# Substitutions in a nanobody against the DjlA J domain

The starting design is a 125-residue nanobody (VHH) that sits across helices and a connecting loop of its target, the J domain of the co-chaperone DjlA from Aliivibrio fischeri.

Starting design: QVQLQESGGGTVQPGGSLKLSCSAAPEPGWKVVIMGWFRQAPGQEREFVAGIFMKFGTTYYADSVKGRFTISRDNAMNAVYLQMNSVKAEDTAVYYCAAVFIDTSSPSGRSELYWGQGTQVTVSS

Target: DAYNLLGISEDADPKTIKRAHRKLMNEHHPDKLVAKGLPPEMMNMAKEKAQEIQAAYDLIKKEKGIK

All structures here are models, and every effect on binding is a computed estimate that no experiment has tested. Numbering is sequential along each chain rather than by an antibody scheme.

In the binder's CDR2, Phe53 and Phe56 lie against target His28 and Lys49. In CDR1, Ile34 meets target Met42 and Met45, and Lys31 forms a salt bridge with target Glu27. Framework residues Phe38 and Trp115 cover target Pro39, while CDR3 reaches target Glu27, Lys32 and Leu33.

Each step makes substitutions in the reference, the best binder so far, and is compared with it.

## Step 1: M35L

Binder Met35 in CDR1 only grazes target Met42. What does leucine do here?

Result: The design ranks about the same, so Met35 stays. Leu35 has no steady target contact, which suggests that little depended on the original touch.

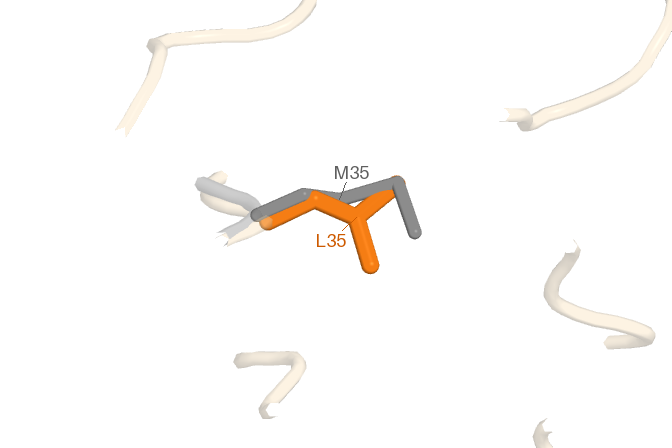
M35L is shown with the old side chain gray and the new one orange; target residues, blue in close-ups, are too distant to appear. Throughout, dashed lines are the polar contacts of just the one model drawn; only those that persist from model to model count as bonds in the text.

## Step 2: V100I/L113Y

In CDR3, Val100 brushes target Leu33, Leu38 and Met42, while Leu113 skims target Lys36 through Pro39 and Met42. How does enlarging both fare?

Result: The pair ranks worse and is dropped. Both new side chains rest on target Leu38 and Met42, and Tyr113 also covers target Gly37 and Pro39. These closer contacts do not explain the decline.

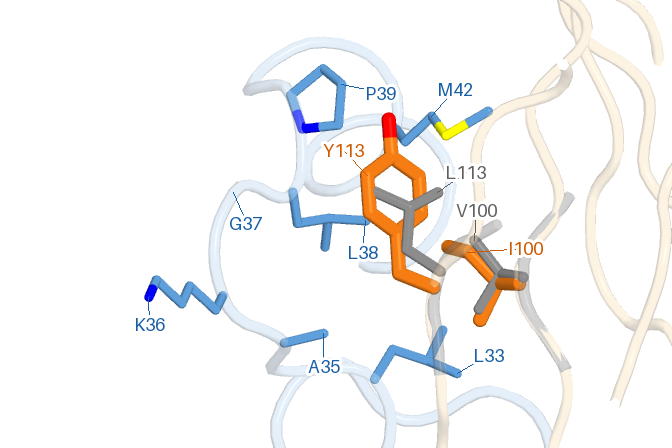
V100I/L113Y is shown with target Leu33, Ala35 through Pro39, and Met42.

## Step 3: F53Y

Binder Phe53 lies against target His28, Met45 and Lys49. What follows from adding a hydroxyl?

Result: The calculation disfavors it, and Phe53 remains. Tyr53 keeps those partners and adds target Ala46, but binder Val33 loses target His28. A polar tip may fit poorly here and disturb neighboring packing.

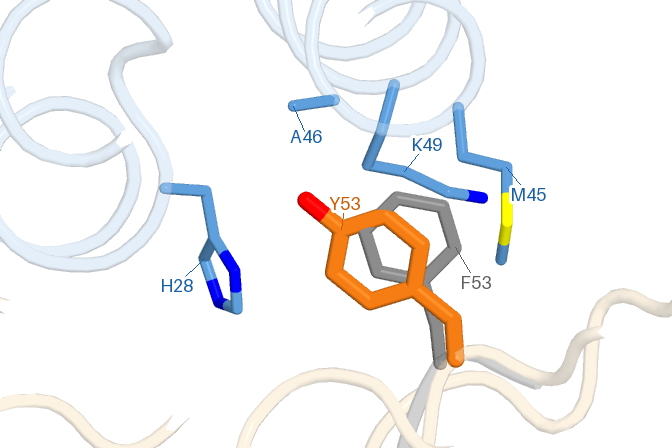
F53Y is shown with target His28, Met45, Ala46 and Lys49.

## Step 4: I102L/T104I

In CDR3, Ile102 leans on target Glu27, and Thr104 has no lasting target contact. How does this pair of substitutions compare?

Result: It ranks better and becomes the reference. Leu102 still meets target Glu27, and Ile104 makes no steady contact. Hydrogen bonds appear between the binder's Pro107 backbone and target Lys32, and between binder Ser111 and the target's Leu33 backbone. CDR3 may settle differently, though neither substitution can be credited alone.

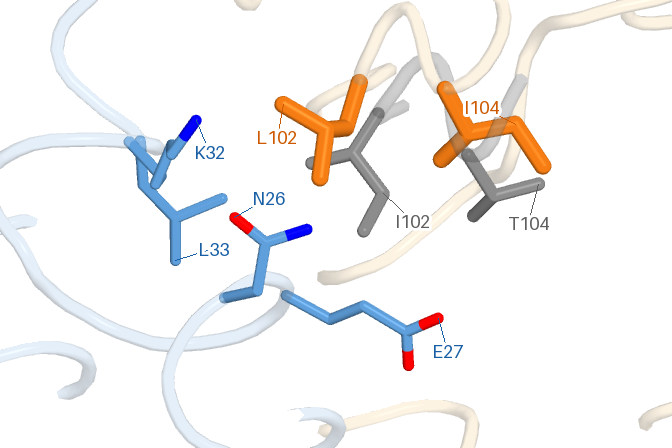
I102L/T104I is shown with target Asn26, Glu27, Lys32 and Leu33.

## Step 5: G51A

Gly51 in CDR2 scarcely reaches target Met45. Does a methyl group matter?

Result: The prediction is essentially unchanged, and Gly51 stays. Ala51 contacts target Met45 and binder Tyr60 gains a hydrogen bond to target Glu48, but binder Phe48 loses that methionine. The gains and the loss may cancel.

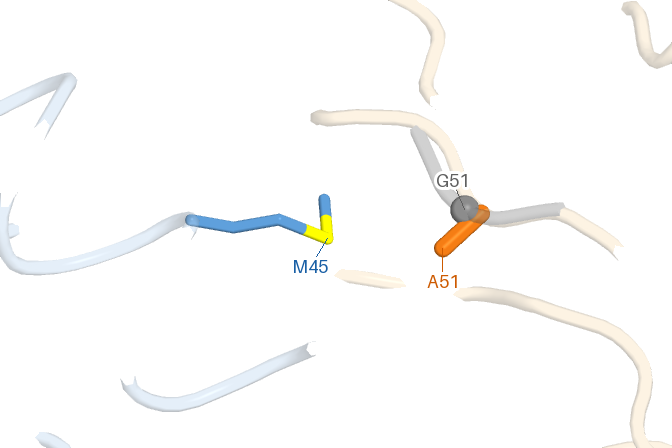
G51A is shown with target Met45.

## Step 6: A98R/L102R

In CDR3, Ala98 lightly touches target Met42, and Leu102 rests on target Glu27. What happens with arginine at both?

Result: The design comes out far behind in the prediction and is discarded. Arg98 meets target Pro39 and Met42. Arg102 hydrogen-bonds to target Asn26 but lies near the positive charge of target Lys32. Repulsion there, or a bulky charged residue against nonpolar surface at position 98, could be responsible.

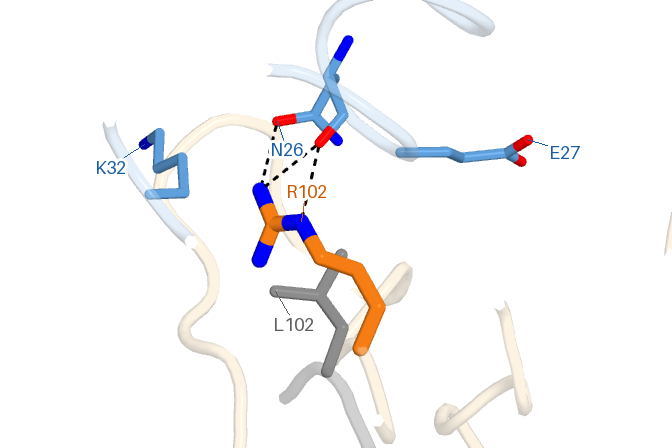
L102R is shown with target Asn26, Glu27 and Lys32.

## Step 7: S111A

Ser111 in CDR3 touches target Leu33 and hydrogen-bonds to the backbone of target Leu33 and Val34. What does removing its hydroxyl do?

Result: The variant is expected to be a stronger binder and is the new reference. Ala111 gives up the hydrogen bonds but stays against target Leu33, and binder Leu113 settles onto target Pro39. A hydroxyl must shed water to enter an interface, and these bonds may not have repaid that cost.

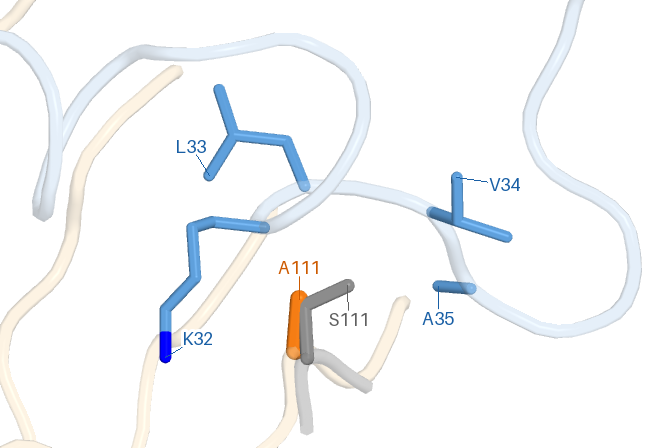
S111A is shown with target Lys32 through Ala35.

## Step 8: G36S/G109Y

Gly36 in CDR1 grazes target Met42, and the backbone of Gly109 in CDR3 hydrogen-bonds to target Lys32. What if both acquire side chains?

Result: A weaker binder is expected, so both glycines stay. Ser36 contacts target Met42 and Tyr109 lies on target Asn26 and Glu27, but the backbone bonds from binder positions 107 and 109 to target Lys32 disappear. Either glycine may permit a shape that its replacement hinders.

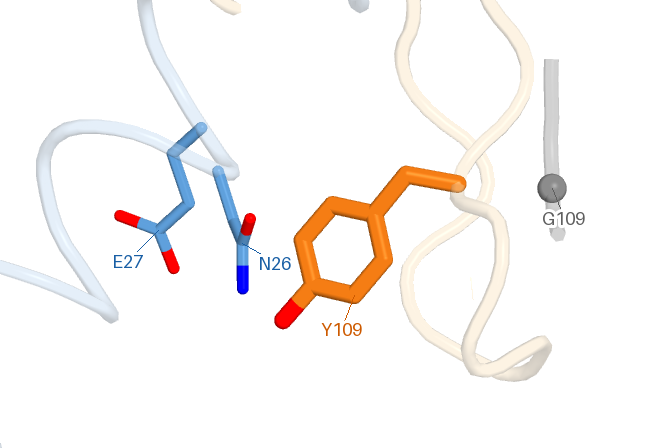
G109Y is shown with target Asn26 and Glu27.

## Step 9: L102K/L113F

Binder Leu102 contacts target Glu27, and binder Leu113 contacts target Pro39. How do lysine and phenylalanine compare?

Result: This pair comes out ahead in the prediction and is carried forward. Phe113 spreads over target Gly37, Leu38, Pro39 and Met42. Lys102 lies along target Leu33, with no salt bridge to target Glu27. Binder Ala98 and Val100 gain contact with target Met42 and Leu33, respectively. Broader nonpolar packing plausibly outweighs the loss of backbone bonds to target Lys32, but the credit belongs to the pair.

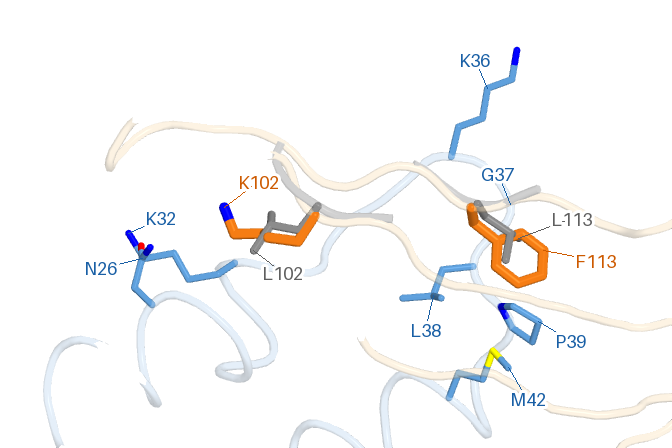
L102K/L113F is shown with target Asn26, Lys32, Lys36 through Pro39, and Met42.

## Step 10: G51I/K102Q

Binder Gly51 is just within reach of target Met45, and binder Lys102 lies along target Leu33. Where do isoleucine and glutamine leave the design?

Result: It ranks far worse, and the reference stands. Ile51 reaches target Met42 and Met45, while Gln102 shifts to target Glu27. Binder Ile34 loses target Met45, and binder Val100 loses target Leu33. Since alanine was tolerated at position 51, the larger isoleucine may crowd its neighbors, though glutamine could also contribute.

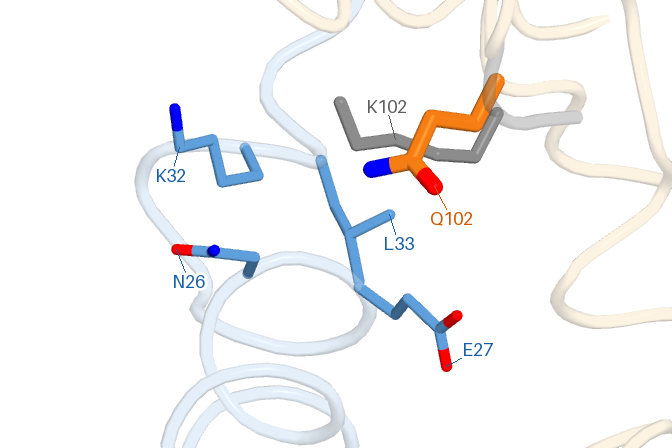
K102Q is shown with target Asn26, Glu27, Lys32 and Leu33.

## Step 11: I34Y/F113W

Binder Ile34 touches target Met42 and Met45, and binder Phe113 covers target Gly37 through Pro39 and Met42. What is the effect of larger, aromatic replacements?

Result: The calculation strongly disfavors them, and neither is kept. The binder cannot be placed reliably on the target, so there are no new contacts to interpret.

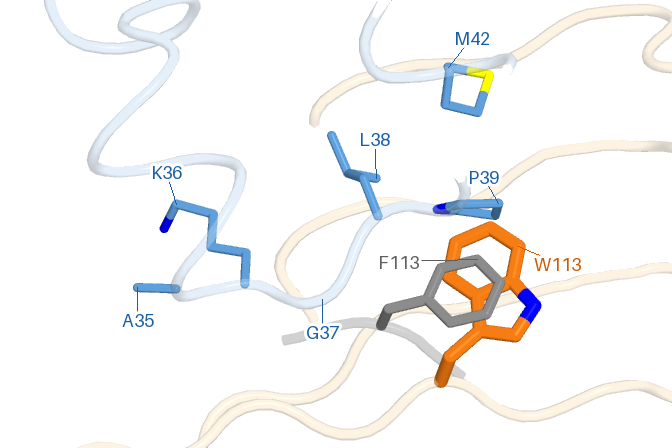
F113W is shown with target Ala35 through Pro39 and Met42.

## Step 12: V100W

Binder Val100 rests against target Leu33. How does tryptophan fare in its place?

Result: It comes out behind in the prediction, so Val100 stays. Trp100 hydrogen-bonds to the target's Leu33 backbone and touches target Leu33, Leu38, Met42, Met43 and Ala46, while binder Phe113 loses target Gly37. The large ring may disturb the neighboring fit despite its wider reach.

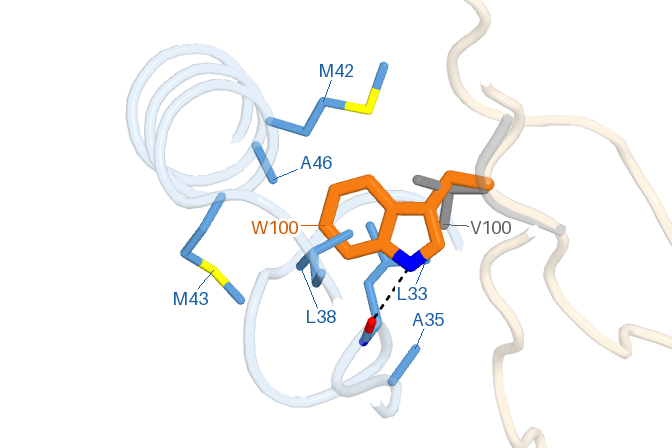
V100W is shown with target Leu33, Ala35, Leu38, Met42, Met43 and Ala46.

## Step 13: V33Y

Val33 in CDR1 sits against target His28 and Leu33. What does tyrosine change?

Result: A much weaker binder is expected, and Val33 is retained. Tyr33 keeps both partners and hydrogen-bonds to target His28. However, the salt bridge to target Glu27 passes from binder Lys31 to binder Lys55, which leaves target Leu24. Accommodating the ring probably forces a costly rearrangement.

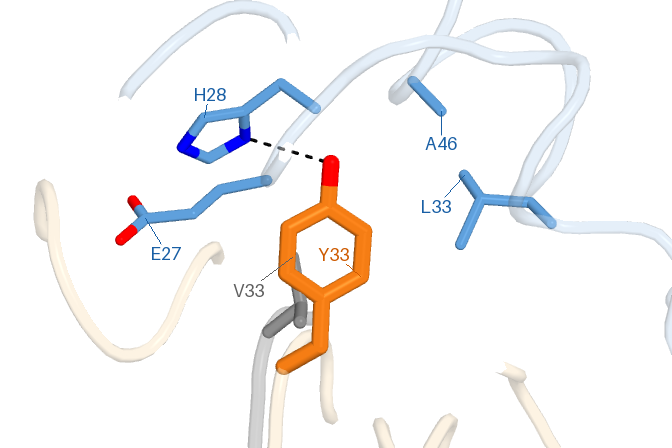
V33Y is shown with target Glu27, His28, Leu33 and Ala46.

## Step 14: F53G/K102R

Binder Phe53 contacts target His28, Met45 and Lys49, while binder Lys102 contacts target Leu33. How do glycine and arginine rank?

Result: They rank far worse and are set aside. Gly53 retains only a faint touch on target Met45. Arg102 hydrogen-bonds to the target's Asn26 backbone and meets target Leu33, but again approaches target Lys32. Both the space left by the ring and charge repulsion are plausible causes.

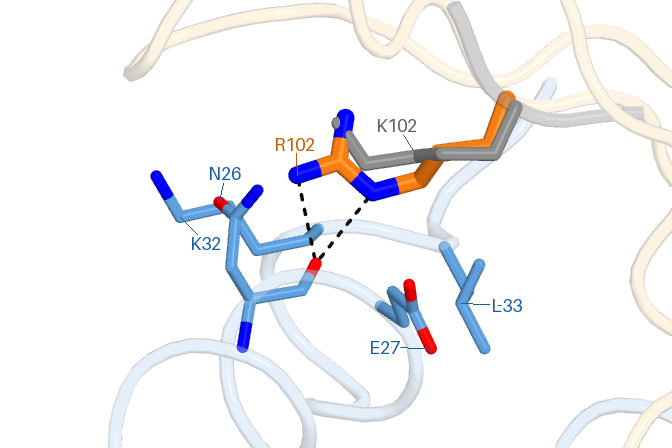
K102R is shown with target Asn26, Glu27, Lys32 and Leu33.

## Step 15: F113W

Binder Phe113 covers target Gly37, Leu38, Pro39 and Met42. What does tryptophan do on its own?

Result: The design falls far behind in the prediction, leaving Phe113 in place. Trp113 keeps those partners and adds a hydrogen bond to the target's Lys36 backbone, so the contacts do not explain the drop. Its larger ring may fit the loop poorly.

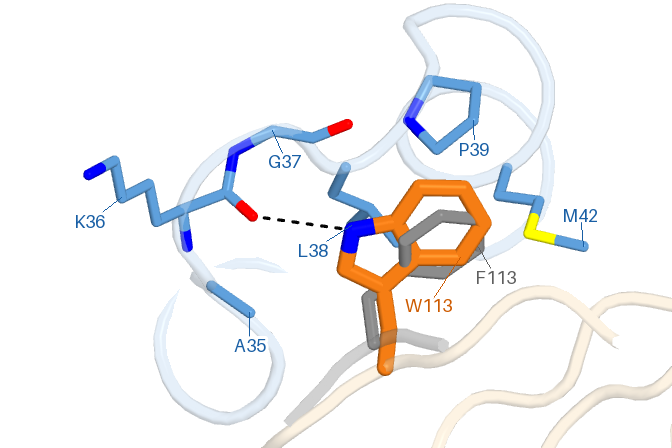
F113W is shown with target Ala35 through Pro39 and Met42.

## Step 16: V100I/P107V

In CDR3, Val100 touches target Leu33, and Pro107 skims target Asn26 and Lys32. What comes of replacing both?

Result: The ranking is about level, and the reference is unchanged. Ile100 adds target Leu38 and Met42, while Val107 remains as peripheral as proline. This hints that L113Y caused the decline in step 2, although the surrounding sequence differs.

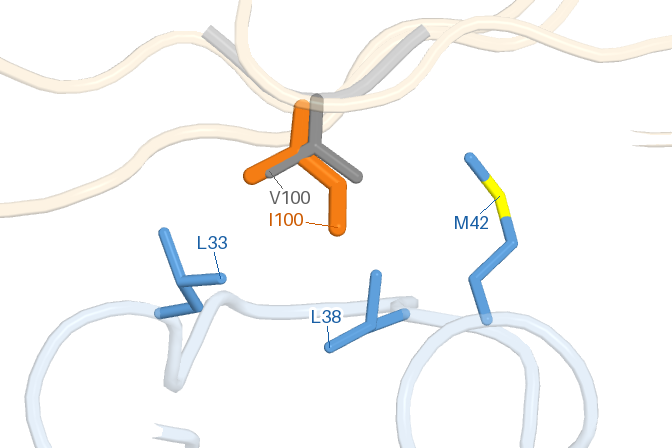
V100I is shown with target Leu33, Leu38 and Met42.

## The final design and what the target wants

The best design is the reference from step 9. It carries I102K/T104I/S111A/L113F and ranks far better than the start, with a confidently predicted interface.

Final design: QVQLQESGGGTVQPGGSLKLSCSAAPEPGWKVVIMGWFRQAPGQEREFVAGIFMKFGTTYYADSVKGRFTISRDNAMNAVYLQMNSVKAEDTAVYYCAAVFKDISSPSGRAEFYWGQGTQVTVSS

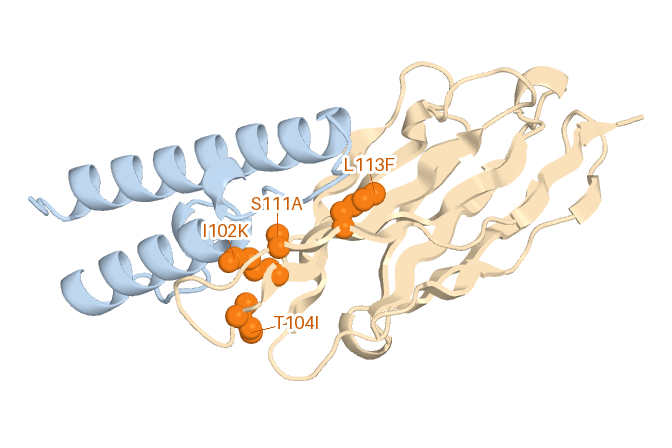
The whole final complex is shown with the target pale blue, the binder pale orange, and side chains that differ from the start as orange spheres.

The predictions favor a largely nonpolar interface with closely matched side-chain sizes. On the helices, binder Phe53 and Phe56 supply aromatic rings around target His28 and Lys49, while binder Ile34, Phe38, Phe48 and Tyr60 together cover target Met42 and Met45. Binder Lys31 and Thr58 add polar links to target Glu27 and Lys49, respectively, though neither was varied.

Along the target's loop, the favored design has compact Val33, Val100 and Ala111, together with Lys102, against target Leu33. Its Phe113 covers target Gly37 through Pro39. Binder Lys102, Ile104 and Phe113 each arrived in a paired substitution, so their separate contributions are uncertain.

The predictions advise against tyrosine at binder positions 33 and 53 and tryptophan at 100 and 113, and they prefer alanine to serine at 111. Arginine at binder position 102, near target Lys32, is also suspect, though it was never tried alone. On this surface, extra bulk or an extra hydrogen bond is no reliable route to stronger predicted binding.